Interviewer: A phenylalanine on a strand near the target's N terminus sits in the middle of this site. The target is a type II toxin-antitoxin system RelE/ParE family toxin from Bacteroidota, possibly just one domain of it, and the binder is a nanobody, numbered sequentially along its chain.

Target sequence: MKVSFERIFEKDAKKLPTEIQQKLKNLISTVQWADSLSKINASKMEAAKNAYRIRIGHYRVGFYLIKDEIIFSRVLNRKEMYRYFPKK

Starting nanobody: QVQLQESGGGLVQAGGSLRLSCAASGNLDDFIAAGWYRQAPGKEREFVASILWNGNTNYADSVKGRFTISRDNAKNTVYLQMNSLKPEDTAVYYCAVSRGFHLRRVSDADYWGQGTQVTVSS

What surrounds that phenylalanine?

Designer: It is the target's F5, flanked by V3 on the same strand and by helices carrying R7 through K14 and L24 through Q32. Every structure and outcome here is computed, and none is measured. Each candidate is compared with the template, meaning the best design so far.

Interviewer: What do the binder swaps N56T and R99D do together?

Designer: N56, in CDR2, hydrogen-bonds to the target's Q32, while R99, in CDR3, only grazes its K14. The candidate ranks far worse and has no reliable predicted placement. Shortening the hydrogen-bonding side chain or reversing the charge could each be responsible.

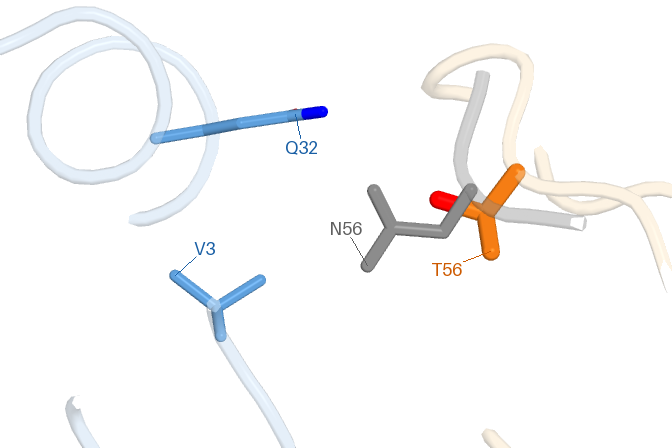
N56T is shown near the target's V3 and Q32, with the old side chain gray, the new one orange and target residues blue. The close-ups each come from a single predicted structure, whose polar contacts are dashed; the text follows the consensus of the predictions, so the two can differ.

Interviewer: How about W53D?

Designer: This CDR2 tryptophan lies against the target's F5, K25 and I28 and hydrogen-bonds to S29. With aspartate, the nanobody is expected to be a much weaker binder, and its position becomes uncertain. A small carboxylate probably cannot replace a broad ring covering nonpolar surface.

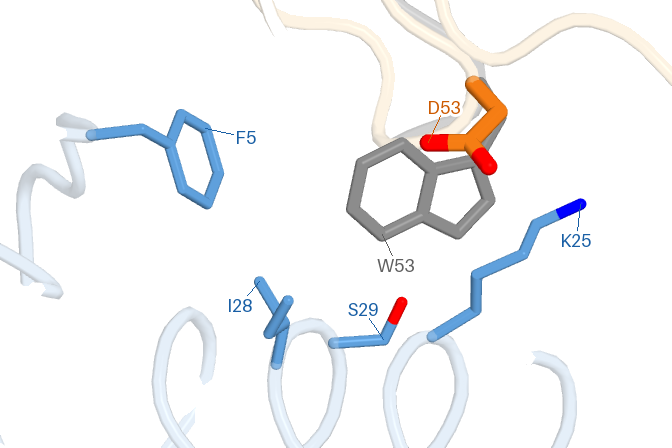
W53D, laid onto the template's pose, is shown with the target's F5, K25, I28 and S29.

Interviewer: And N58D?

Designer: N58, in CDR2, has no consistent contact with the target. This candidate ranks better and becomes the template. D58 makes no lasting contact either, so contacts don't explain the gain, though extra negative charge might suit a lysine-rich target.

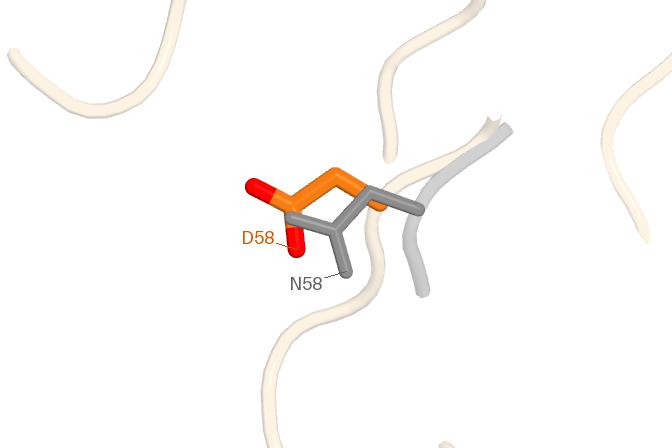
N58D is shown with no target residue close enough to draw.

Interviewer: What happens with F101V?

Designer: From CDR3, F101 nestles among the target's F5, F9, E10, A13 and I28, and its backbone hydrogen-bonds to E10. Valine ranks far worse, with no dependable docking. It is still hydrophobic, but likely too short to span the space between the two helices.

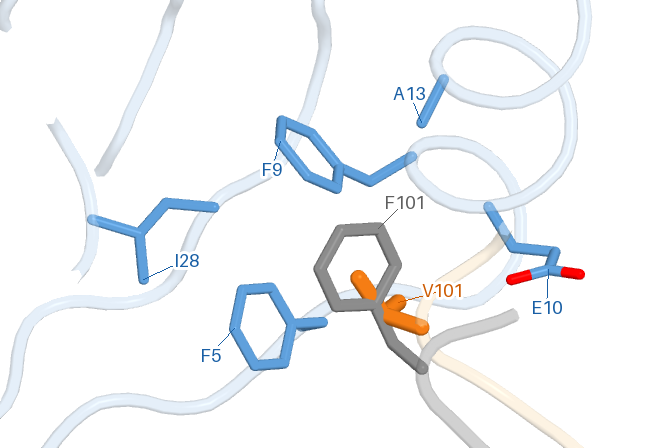
F101V is shown among the target's F5, F9, E10, A13 and I28.

Interviewer: What about R104F, further along CDR3?

Designer: R104 just brushes the target's R7. The swap is expected to give a weaker binder. F104 reaches R7 no better, and while the binder's I32 gains contact with the target's K25, its R105 stops resting against R7. The ring may disturb the loop without finding anything to cover.

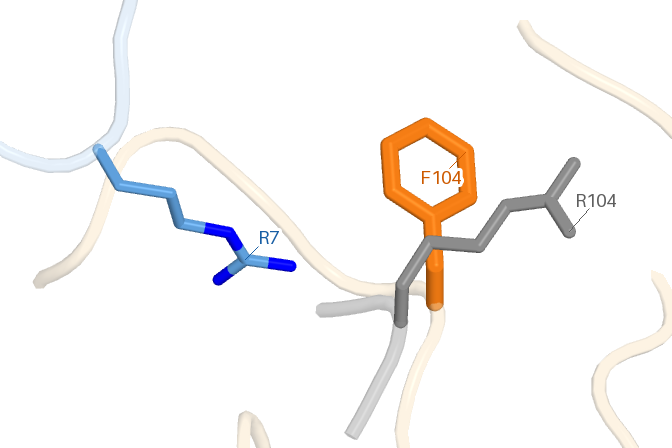
R104F is shown beside the target's R7.

Interviewer: How does L52A fare?

Designer: In the template, this CDR2 leucine leans on the target's F5. Trimming it to alanine ranks far worse and leaves the binding mode unresolved. Leucine presumably helps enclose F5, and a lone methyl group would leave a gap.

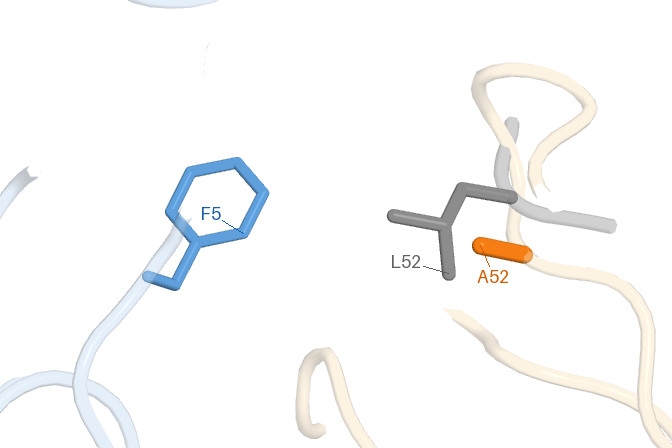
L52A is shown beside the target's F5.

Interviewer: What does W53E do?

Designer: It replaces the tryptophan that covers the target's F5, K25 and I28 and bonds to S29. A much weaker binder is expected, with no trustworthy placement. Glutamate reaches further than aspartate, yet both do badly, suggesting that possible pairing with K25 cannot make up for the ring.

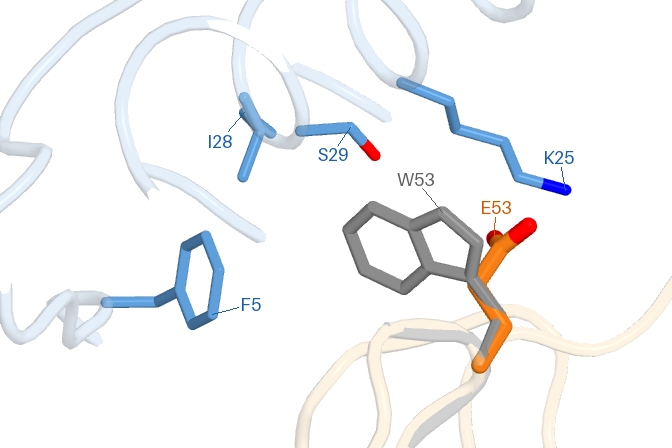
W53E, laid onto the template's pose, is shown with the target's F5, K25, I28 and S29.

Interviewer: And N54P combined with N56Y?

Designer: Both CDR2 asparagines hydrogen-bond to the target's Q32. N54 also rests against it, and N56 now bonds to the backbone of the target's V3 as well. The pair ranks far worse, without a convincing complex. Proline restricts the backbone, tyrosine adds bulk, and both remove an amide, so the cause could lie with either.

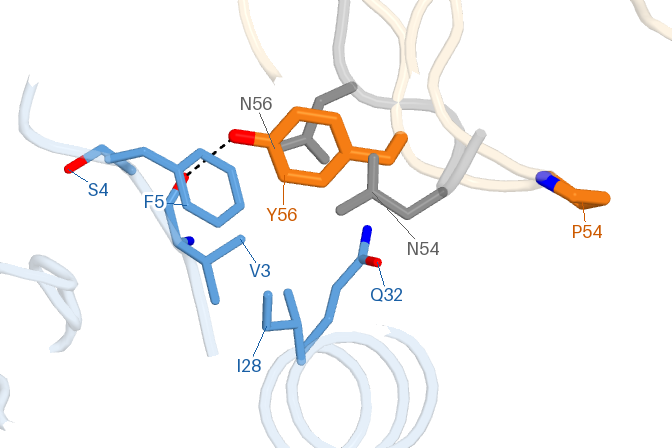
N54P and N56Y are shown near the target's V3, S4, F5, I28 and Q32.

Interviewer: What comes of D29E with G100L?

Designer: D29, in CDR1, makes a backbone hydrogen bond to the target's K25, and G100, in CDR3, skims its E10 and K14. This candidate is expected to be a much weaker binder and finds no settled position. D29E keeps the charge, so adding a side chain at the glycine looks the more disruptive change, but the pair cannot establish that.

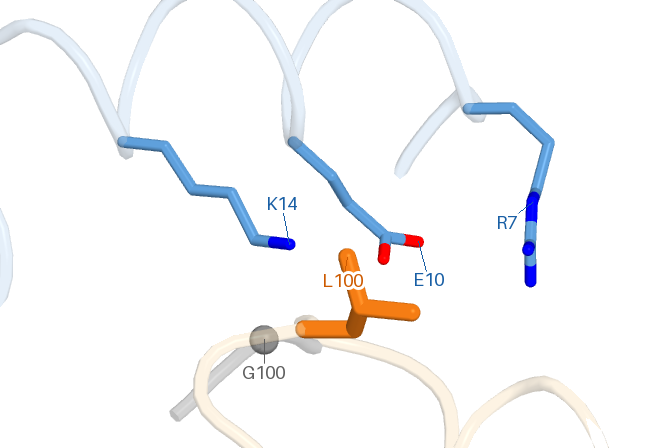
G100L is shown near the target's R7, E10 and K14.

Interviewer: What about N54D alone?

Designer: N54 sits against the target's Q32 and hydrogen-bonds to it. Aspartate ranks far worse, and no clear docking emerges. The two side chains are nearly the same shape, so the likely trouble is losing the amide's hydrogen-bond donor or placing a charge in the interface.

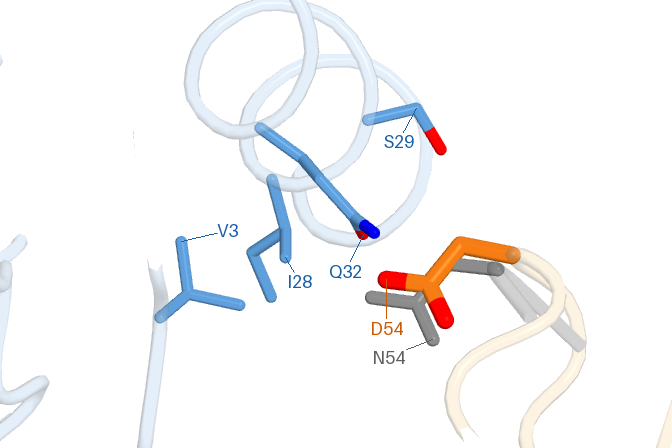
N54D is shown near the target's V3, I28, S29 and Q32.

Interviewer: And G100I by itself?

Designer: The glycine has only glancing contact with the target's E10 and K14. With isoleucine, the candidate ranks far worse and cannot be placed with confidence. As with leucine, there may be too little room, or CDR3 may need glycine's backbone freedom to position residue 101.

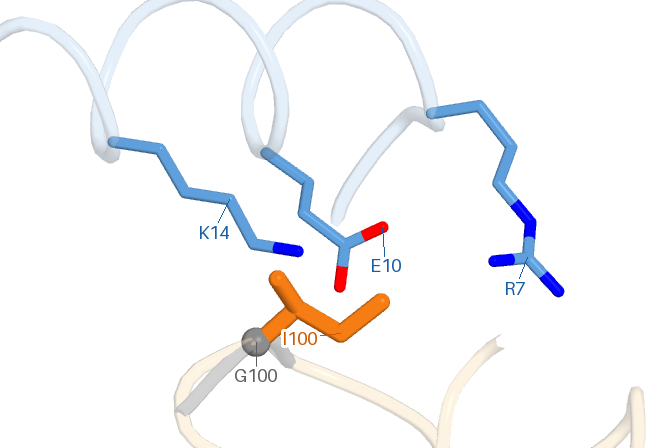
G100I, laid onto the template's pose, is shown with the target's R7, E10 and K14.

Interviewer: How do F101Y and H102F do together?

Designer: F101 occupies the hollow formed by the target's F5, F9, E10, A13 and I28. H102 lies against F5 and R7 and hydrogen-bonds to the F5 backbone and to E10. The candidate is expected to be a stronger binder and becomes the template.

Y101 keeps its predecessor's contacts except A13. F102 gives up the side-chain hydrogen bonds but spreads across F5, E6, R7 and E10, and both backbones still bond to E10. Elsewhere, the binder's I32 meets K25 and its N56 lets go of Q32. Broader ring coverage may explain the gain, though neither swap can be credited alone.

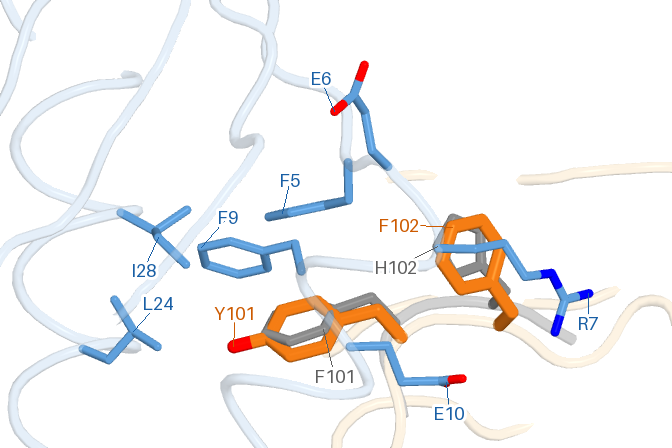
F101Y and H102F are shown with the target's F5, E6, R7, F9, E10, L24 and I28.

Interviewer: What happens with D29Y and Y101L?

Designer: D29 bonds through its backbone to the target's K25, while Y101 sits among F5, F9, E10 and I28, with a backbone bond to E10. The result ranks far worse. The nanobody shifts, with L101 moving to the target's Q21, L24 and K25, and Y29 finding no regular partner. W53 loses F5, and F102 loses E6 and R7. Taken with valine's result, this suggests position 101 needs a ring, although D29Y may contribute.

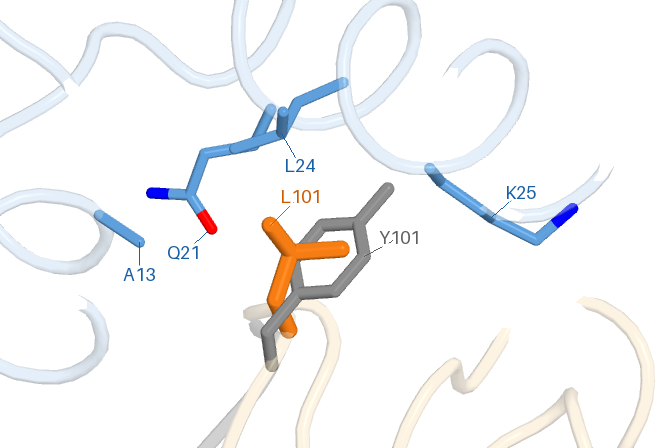
Y101L, with the old binder overlaid, is shown near the target's A13, Q21, L24 and K25.

Interviewer: How about A34V?

Designer: A34, in CDR1, makes no sustained contact with the target. Valine ranks better, so this candidate is the new template. V34 also stays clear of the target, and the binder's I32 loses its contact with K25. The interface doesn't account for the gain, but valine might support the loops from within the nanobody.

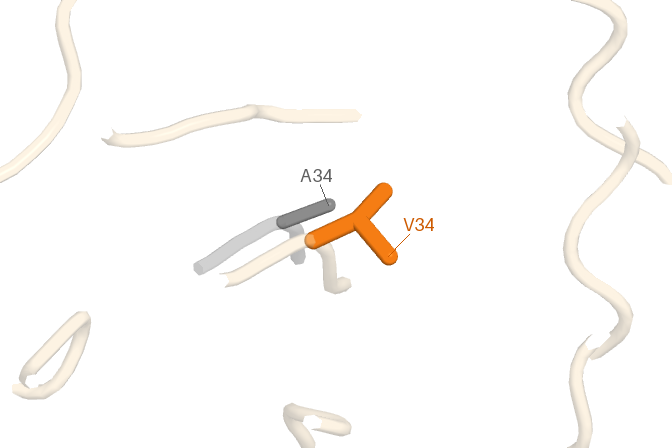
A34V is shown with no target residue within drawing range.

Interviewer: What do Y101F and F102H do on this template?

Designer: Y101 contacts the target's F5, F9, E10 and I28, and F102 covers F5, E6, R7 and E10. Restoring the starting pair is expected to make a much weaker binder. F101 regains A13, and H102 bonds to the F5 backbone again but lacks phenylalanine's packing against E6 and E10. That hydrogen bond seems a poor trade, although the two swaps again cannot be separated.

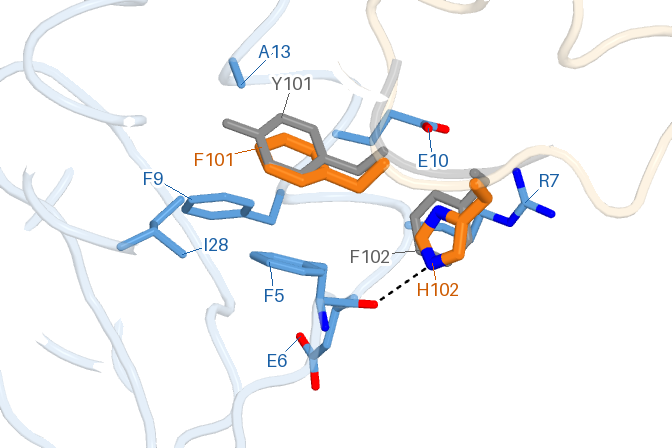
Y101F and F102H are shown with the target's F5, E6, R7, F9, E10, A13 and I28.

Interviewer: And F31Y?

Designer: F31, in CDR1, only lightly touches the target's K25. The candidate ranks about the same, and the template stays. Y31 has no persistent target contact, so the added hydroxyl apparently has little to do.

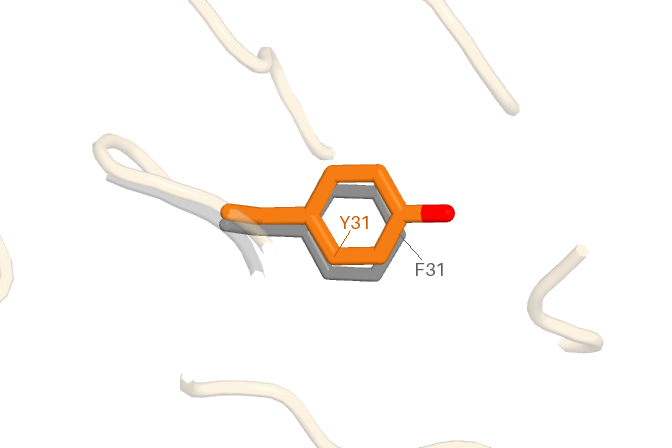
F31Y is shown with no target residue near enough to draw.

Interviewer: Which design comes out best overall?

Designer: The one carrying A34V, N58D, F101Y and H102F. It ranks far better than the start, and its predicted interface is moderately confident.

Final nanobody: QVQLQESGGGLVQAGGSLRLSCAASGNLDDFIAVGWYRQAPGKEREFVASILWNGNTDYADSVKGRFTISRDNAKNTVYLQMNSLKPEDTAVYYCAVSRGYFLRRVSDADYWGQGTQVTVSS

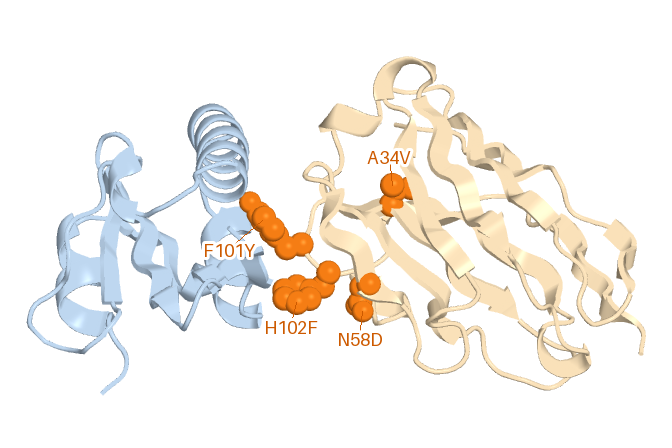
The whole final complex is shown with the target pale blue, the binder pale orange and the side chains that differ from the start as orange spheres.

Interviewer: So what does this target want from a binder?

Designer: The predictions favor enclosing the target's F5 with large, mostly aromatic side chains. In the binder, that means leucine at 52, tryptophan at 53 extending to K25 and I28, and tyrosine at 101 paired with phenylalanine at 102, both bonding to E10 through their backbones.

Around that core, they favor the neutral amide of N54 against the target's Q32 and a glycine at 100. The modelled rim also has N56 bonding to the V3 backbone, D29 bonding to K25, and R105 and D108 beside R7, with D108 forming a salt bridge, though none of these is changed alone. Valine at 34 and aspartate at 58 help without steadily touching the target.

They disfavor acids at 53 or 54, alanine at 52, bulk at 100, aliphatic replacements for the ring at 101, and phenylalanine at 104.